The target is a DUF2958 domain-containing protein from Sphingomonadaceae, and the sequence used may be just one domain of it. Its binding site consists mostly of loops, with short stretches of strand and helix, and mixes hydrophobic side chains with acidic ones and backbone groups available for hydrogen bonds.

Target sequence: MIVLTPTARFALRANHINRRAAAERRQFEPDPTPVIKFFNPLGAQTWLATELADDDDAVWGLADLGFGCPEVGPWSLSELSSIRLPFGMSIEIDQNFSSGVPISVWAAWSRRTG

Starting binder, a 68-residue minibinder: EKRKYLSKRNLKKIYENTLENIEKEGYSFAKKIKGSNLSDEDKLKFAEKLYDIAKEQAEELYPEFKDQ

The predicted pose of the binder on its target:
């Protein structure tokens, strides 16, 4: 079960609002660092999230599903929460994740090595 | 209103990767058990048991992927 802390939710929402404000003002697109990492504890998949949409469900960031083709774009928190894994496991939040590297750098690095 | 972003194809690939990883980690875990006097045969049986359980559970959760 994926449950966002208030701090993580606030940061994700703030990034989304900031991106929207920059777009409305025709300013440079923000390039935030990832706020939170989700992962498959039994496999290779990771998701780095930067934004949360107004519906509290659509999340933007970088998805690396372990197939050599990381994808930027939205996914759904409810869909991630619905993934059921063997041994009663599910997609988890990496509680020790921290990054000072912008999401664009994560995406570019992944593509260059793919 | 919820949009669906996780394709059936990608979900299937996630489960395939999960089962492969469980198989690899089960044997690797058994090889790394400190102080264990388990034979290589017993370690392999342990890994096969873990994989069999995981495969059965995955088939119960997602029967549409059973033949794959």
């Amino acid at each position: 079960m994926i449950v966002l802390t208030p701090t993580a939710r606030f940061a994700l929402r703030a990034n989304h609002i900031n991106r929207r404000a920059a777009a409305e003002r025709r300013q440079f697109e923000p390039d935030p660092t990832p706020v939170i990492k989700f992962f498959n504890p039994l496999g290779a998949q990771t998701w780095l999230a930067t934004e949360l949409a107004d519906d509290d469900d659509a999340v933007w960031g970088l998805a690396d599903l372990g197939f050599g083709c990381p994808e930027v774009g939205p996914w759904s928190l409810s869909e991630l929460s619905s993934i059921r894994l063997p041994f009663g496991m599910s997609i988890e939040i990496d509680q020790n994740f921290s990054s000072g590297v912008p999401i664009s750098v994560w995406a570019a690095w992944s593509r260059r090595t793919g | 209103e919820k949009r669906k972003y996780l394709s059936k194809r990608n979900l299937k690939k996630i489960y395939e990767n999960t089962l492969e990883n469980i198989e690899k980690e089960g044997y690797s875990f058994a090889k790394k058990i400190k102080g264990s006097n388990l034979s290589d045969e017993d370690k392999l049986k342990f890994a096969e048991k873990l994989y069999d359980i995981a495969k059965e559970q995955a088939e119960e959760l997602y029967p549409e992927f059973k033949d794959q």

All structures and binding outcomes described here were computed, not measured. At the start, the binder's N-terminal loop lay against target residues Pro74 to Ser76, Glu79 and Ile83. Its first helix ran past the target's Leu65, Phe67 and the loop from Asn40 to Gln45, while its second helix covered the target's Arg84, Pro86 and Phe87. Each trial added mutations to the working design, the best so far, and was compared with it.

The first trial, T18S+N21A, was predicted to weaken binding. Both positions lie in the binder's first helix. Ser18 kept the hydrogen bond to the target's Asn40 but lost threonine's packing on Leu42. Ala21 gave up a hydrogen bond to that leucine's backbone and hardly reached it. The smaller side chains probably left this hydrophobic spot less covered.

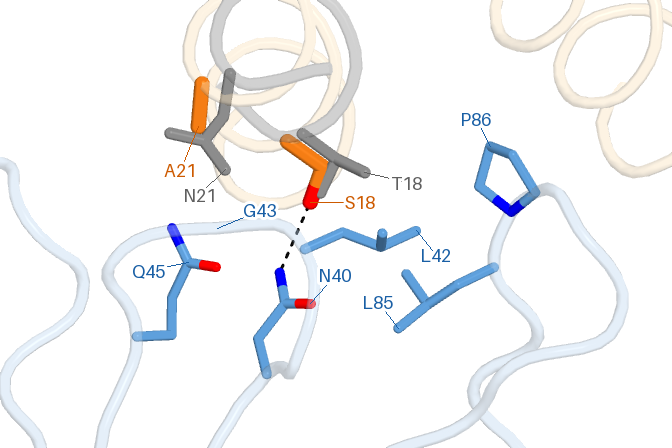
T18S+N21A near target Asn40, Leu42 and Gly43, with old side chains in gray, new ones in orange and target residues in blue. Throughout, dashed lines are the polar contacts of just the one model drawn; only those that persist from model to model count as bonds in the text.

I14F+L50V gave a predicted loss. In the first helix, Phe14 extended isoleucine's contact with target Gln45 to Asn40, Ile83 and Leu85, but the binder's Asn10 and Asn17 each lost an interaction, suggesting that the ring displaced its neighbors. In the second helix, the shorter Val50 only grazed target Phe87.

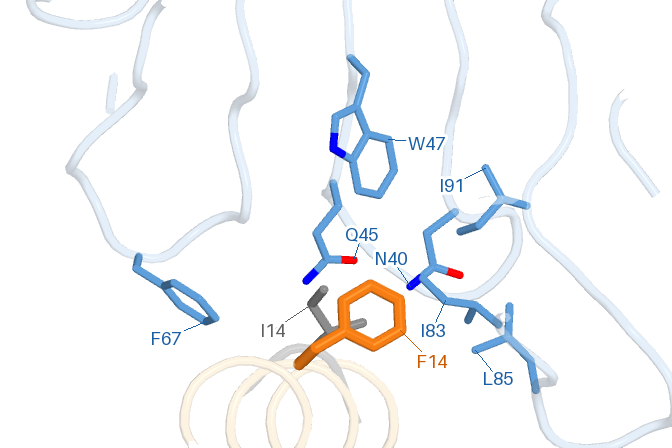
I14F among target Asn40, Gln45, Ile83 and Leu85.

R3E+Y15E+L61R was predicted to impair binding severely, and no reliable complex emerged. The binder's Arg3 had been peripheral, but Tyr15 and Leu61, one on each helix, had both packed on target Arg84, and Tyr15 had hydrogen-bonded to its backbone. Putting charges in both packing positions may have been costly.

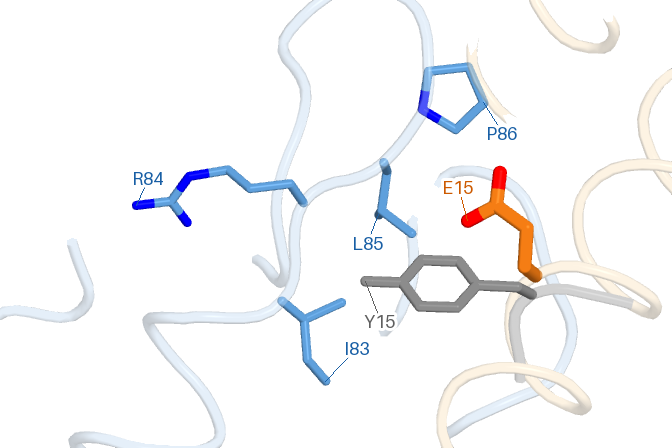
Y15E beside target Ile83, Arg84, Leu85 and Pro86.

For Y15M+T18Y+N21L, the predicted effect was strongly negative, with the binder's placement left uncertain. These first-helix mutations removed side chains that had hydrogen-bonded to the target's Arg84 backbone, Asn40 and Leu42 backbone, respectively. Tyrosine may also have been too bulky for position 18.

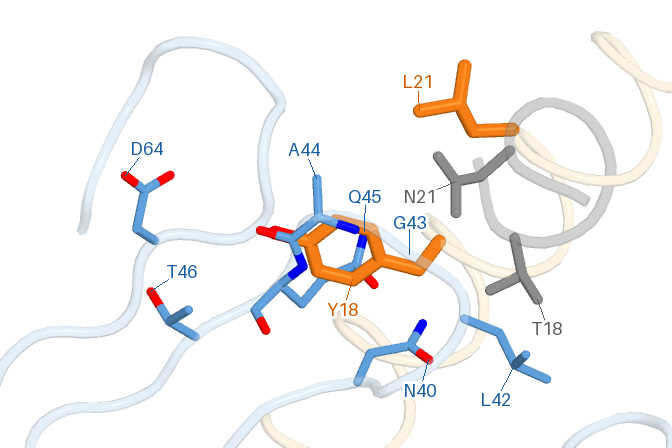
T18Y+N21L, overlaid on the earlier design's pose, near target Asn40, Leu42 and Gly43.

I22M+L50F+I53V brought a large predicted loss and no dependable pose. The binder's Leu50 and Ile53 had packed on target Phe87, with Ile22 just reaching it from the first helix. Reshaping all three may have spoiled the fit around that ring, or between the helices.

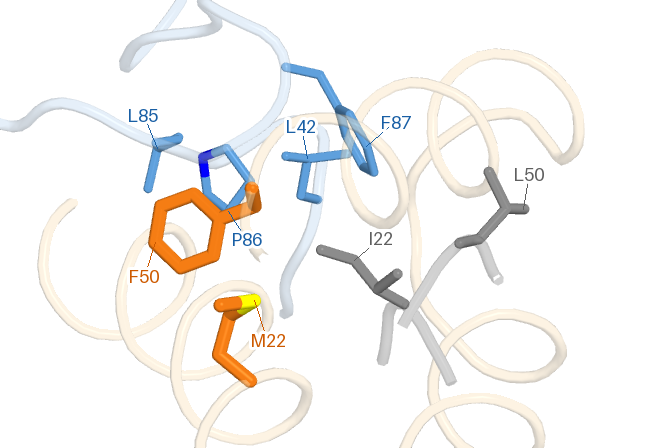
I22M+L50F, overlaid on the earlier design's pose, near target Leu42, Pro86 and Phe87.

K2L+Y62R was predicted to weaken binding greatly, leaving no trustworthy model of the complex. Both are binder loop positions: Lys2 had made no stable contact, and Tyr62 had only brushed target Ser82 to Arg84. Such sparse contacts did not explain the result.

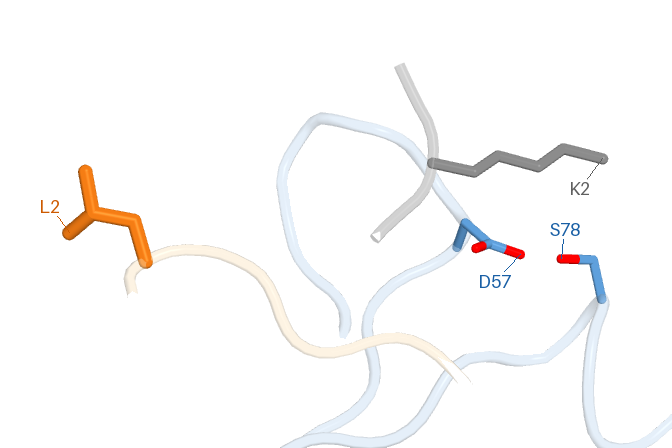
K2L, overlaid on the earlier design's pose, near target Asp57 and Ser78.

E1S+N21T+E25M was predicted to improve binding and became the working design. In the first helix, Thr21 retained packing on target Leu42 and Gly43 without asparagine's hydrogen bond, and Met25 packed on Leu42 where glutamate had made no lasting contact. The terminal Ser1 only skimmed target Asp55. Fuller nonpolar cover of Leu42 is a plausible cause, though no mutation was tested alone.

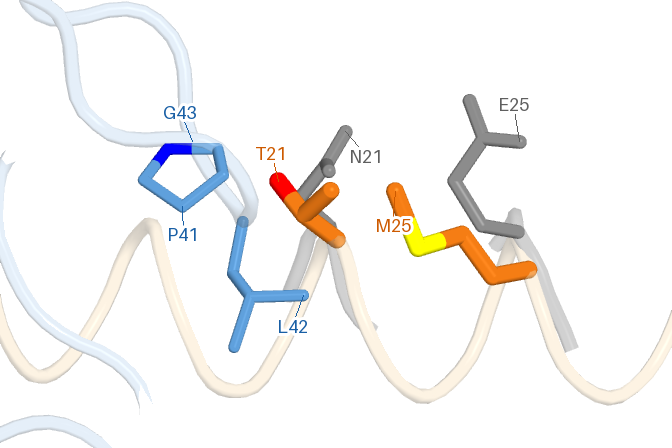
N21T+E25M beside target Pro41, Leu42 and Gly43.

The predicted effect of I14L+Q57N+Y62E was negative. Binder Leu14 still met target Gln45 and added Ile83, and Asn57, in the second helix, preserved the hydrogen bond to the target's Phe87 backbone. The clearest cost was at position 62, where tyrosine had by now been hydrogen-bonding to the target's Arg84 backbone and glutamate held no steady contact.

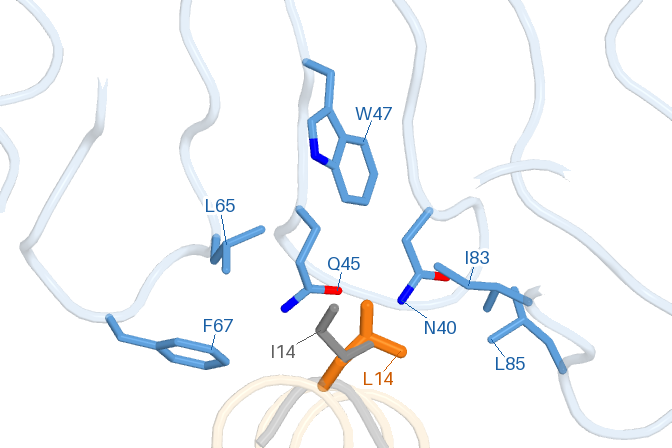
I14L among target Gln45, Trp47, Ile83 and Leu85.

Y5W+L6W+K13I was predicted to impair binding. In the N-terminal loop, Trp5 shifted from the target's Pro74 and Ser76 toward Trp47, Ala63 and Leu65, while Trp6 lost leucine's packing on Ile83. Both backbone hydrogen bonds to target Glu79 disappeared, although Trp6 made a different one. Binder Ile13 kept target Phe67 and added Leu65. The larger rings probably unseated the loop.

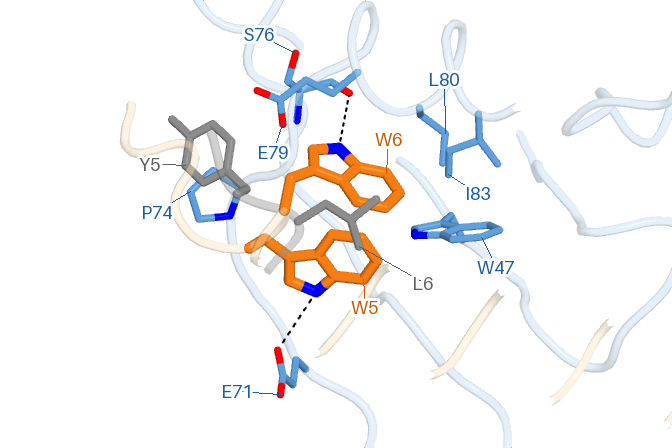
Y5W+L6W near target Trp47, Pro74, Ser76, Glu79 and Ile83.

A58I+L61M produced a predicted gain and was carried forward. In the second helix, Ile58 packed on target Pro86, which alanine had scarcely reached. Met61 stayed on target Arg84 but lost leucine's contact with Leu85. The larger hydrophobic side chain at 58 may have filled a gap over the proline ring.

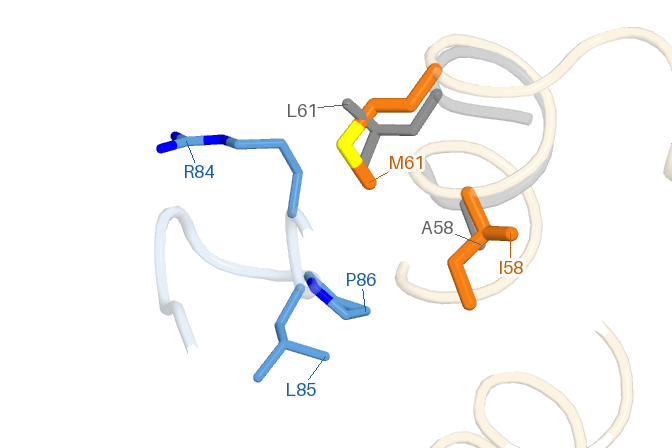
A58I+L61M against target Arg84, Leu85 and Pro86.

Y15F+N17R+Q57M led to a large predicted loss, without a credible pose. Binder Tyr15 had hydrogen-bonded to the target's Arg84 backbone, Asn17 to Gln45 and the Ala44 backbone, and Gln57 to the Phe87 backbone. Phenylalanine and methionine lack equivalent polar groups, and arginine is much longer than asparagine, so several anchors were probably lost together.

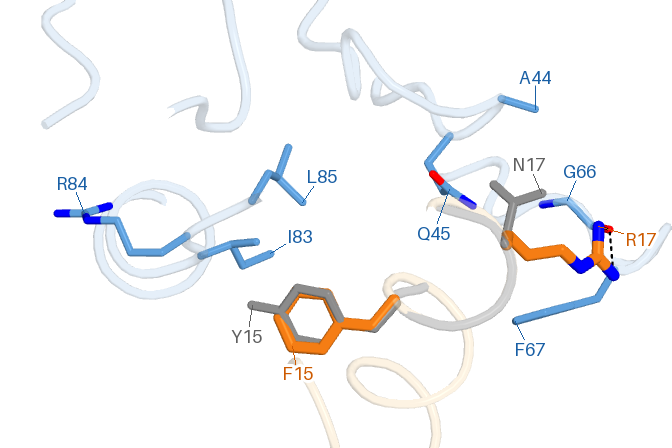
Y15F+N17R near target Ala44, Gln45 and Arg84.

K13R+I22L+M25Y, all in the first helix, was predicted to weaken binding. Arg13 packed on target Phe67 as lysine had. Ile22 had come to bridge the target's Leu42, Pro86 and Phe87, but Leu22 reached only Phe87, and Tyr25 lost methionine's hold on Leu42. Again, uncovering that leucine may have mattered.

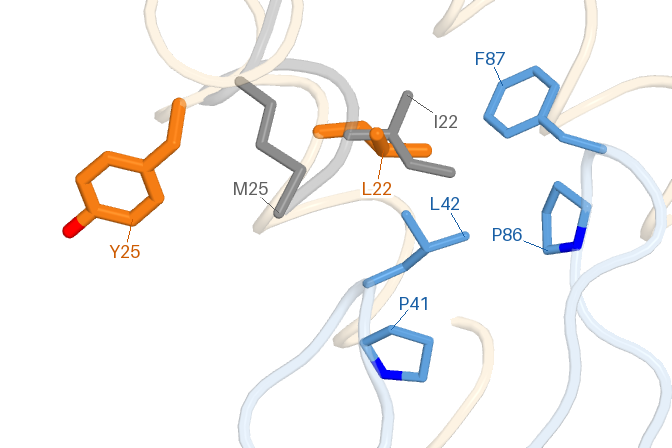
I22L+M25Y near target Leu42, Pro86 and Phe87.

L6I+Y15L left predicted binding about the same and was not kept. Binder Ile6 preserved the backbone hydrogen bond to target Glu79 and the packing on Ile83. Leu15 lost tyrosine's hydrogen bond to the target's Arg84 backbone, so that bond appeared dispensable here. New links from binder Met61 to target Arg84 and from binder Arg3 to target Asp55 may have compensated.

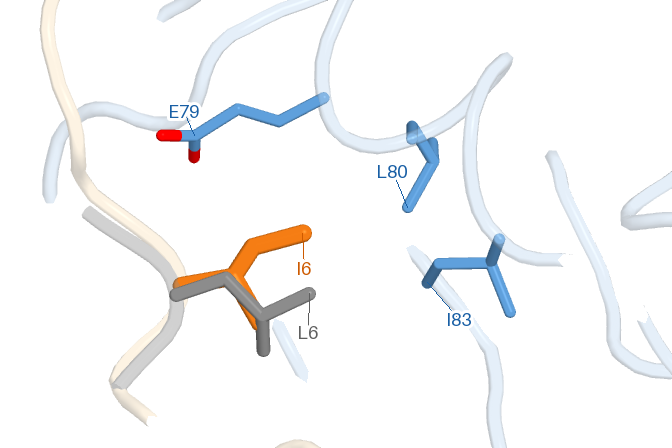
L6I beside target Glu79, Leu80 and Ile83.

With K13P+I14L+I53V, the predicted effect was negative. Binder Pro13 still packed on target Phe67, Leu14 exchanged that contact for Trp47, and Val53 remained at the edge of Phe87. Proline tends to distort helices, which might explain why the binder's nearby N-terminal loop lost its contact with target Ser76 and a backbone hydrogen bond to Glu79.

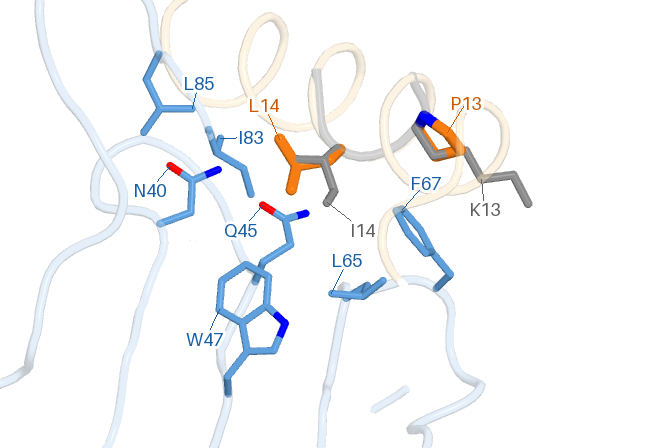
K13P+I14L near target Gln45, Trp47, Leu65 and Phe67.

R3N+K13R+A54G was predicted to strengthen binding and became the working design. Unlike arginine, which had no steady partner, binder Asn3 hydrogen-bonded to target Asp55 and Asp57, and neighboring Lys4 gained a salt bridge with target Glu79. Binder Arg13 stayed on target Phe67, while Gly54, in the second helix, gave up most of alanine's packing on Pro86 and Phe87. Better anchoring of the N-terminal loop seems the likeliest benefit.

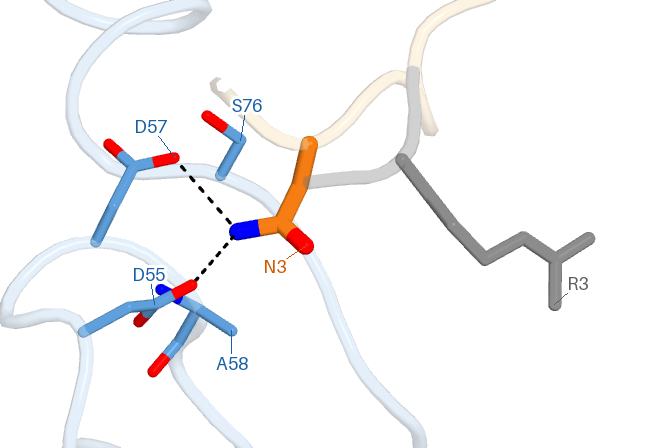
R3N near target Asp55, Asp57, Ala58 and Ser76.

T21W+I58L resulted in a predicted loss. Binder Trp21 kept threonine's contacts with target Leu42 and Gly43 and added Ala44, while Leu58 still packed on Pro86. The contacts offered no clear explanation, although the target loop may accommodate a large ring poorly.

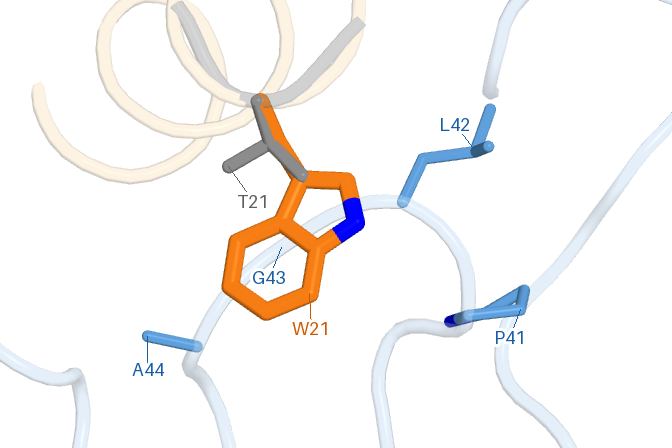
T21W beside target Pro41, Leu42, Gly43 and Ala44.

Y5K+N10Y was predicted to impair binding substantially. Binder Lys5 packed only on target Glu79, losing tyrosine's contacts with Pro74, Trp75 and Ser76 and its backbone hydrogen bond. The links from binder Asn3 to target Asp55 and from binder Lys4 to target Glu79 also vanished. In the first helix, Tyr10 kept target Leu65 and added a hydrogen bond to Glu71, apparently too little to offset the rearranged loop.

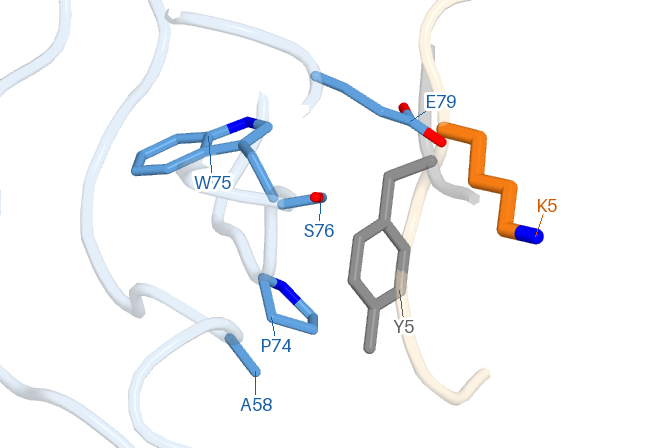
Y5K near target Pro74, Trp75, Ser76 and Glu79.

The best design overall carried E1S+R3N+K13R+N21T+E25M+A54G+A58I+L61M. It was predicted to bind far better than the starting design, with a confidently modelled interface.

Final sequence: SKNKYLSKRNLKRIYENTLETIEKMGYSFAKKIKGSNLSDEDKLKFAEKLYDIGKEQIEEMYPEFKDQ

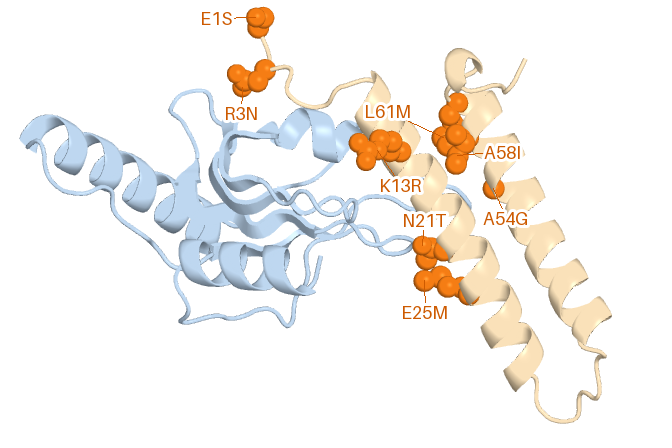
The final complex, with the target in pale blue, the binder in pale orange and side chains that differ from the start as orange spheres.

For this target, the predictions favor an anchored N-terminal loop: Asn3 hydrogen-bonding to target Asp55 and Asp57, Lys4 pairing with Glu79, Tyr5 lying on Pro74 to Ser76, and leucine or isoleucine at 6 covering Ile83. The backbone at binder positions 5 and 6 should stay within hydrogen-bonding reach of target Glu79.

Along the first helix, they favor lysine or arginine at 13 on target Phe67, Ile14 on Gln45, and compact polar Asn17 and Thr18 bonding to the Asn40 to Gln45 loop. Binder Thr21, Ile22 and Met25 supply close packing around target Leu42. On the second helix, they favor hydrophobic Ile53, Ile58 and Met61 over target Phe87, Pro86 and Arg84, respectively, with Gln57 bonding to the Phe87 backbone.

Changes to avoid in the binder, judging by the predictions, include tryptophan or lysine at 5, proline at 13, large rings at 6, 14, 18, 21 or 25, charges at 15, 61 or 62, and removal of several hydrogen-bonding side chains at once. Because mutations always came in groups, these preferences remain inferences about the individual positions.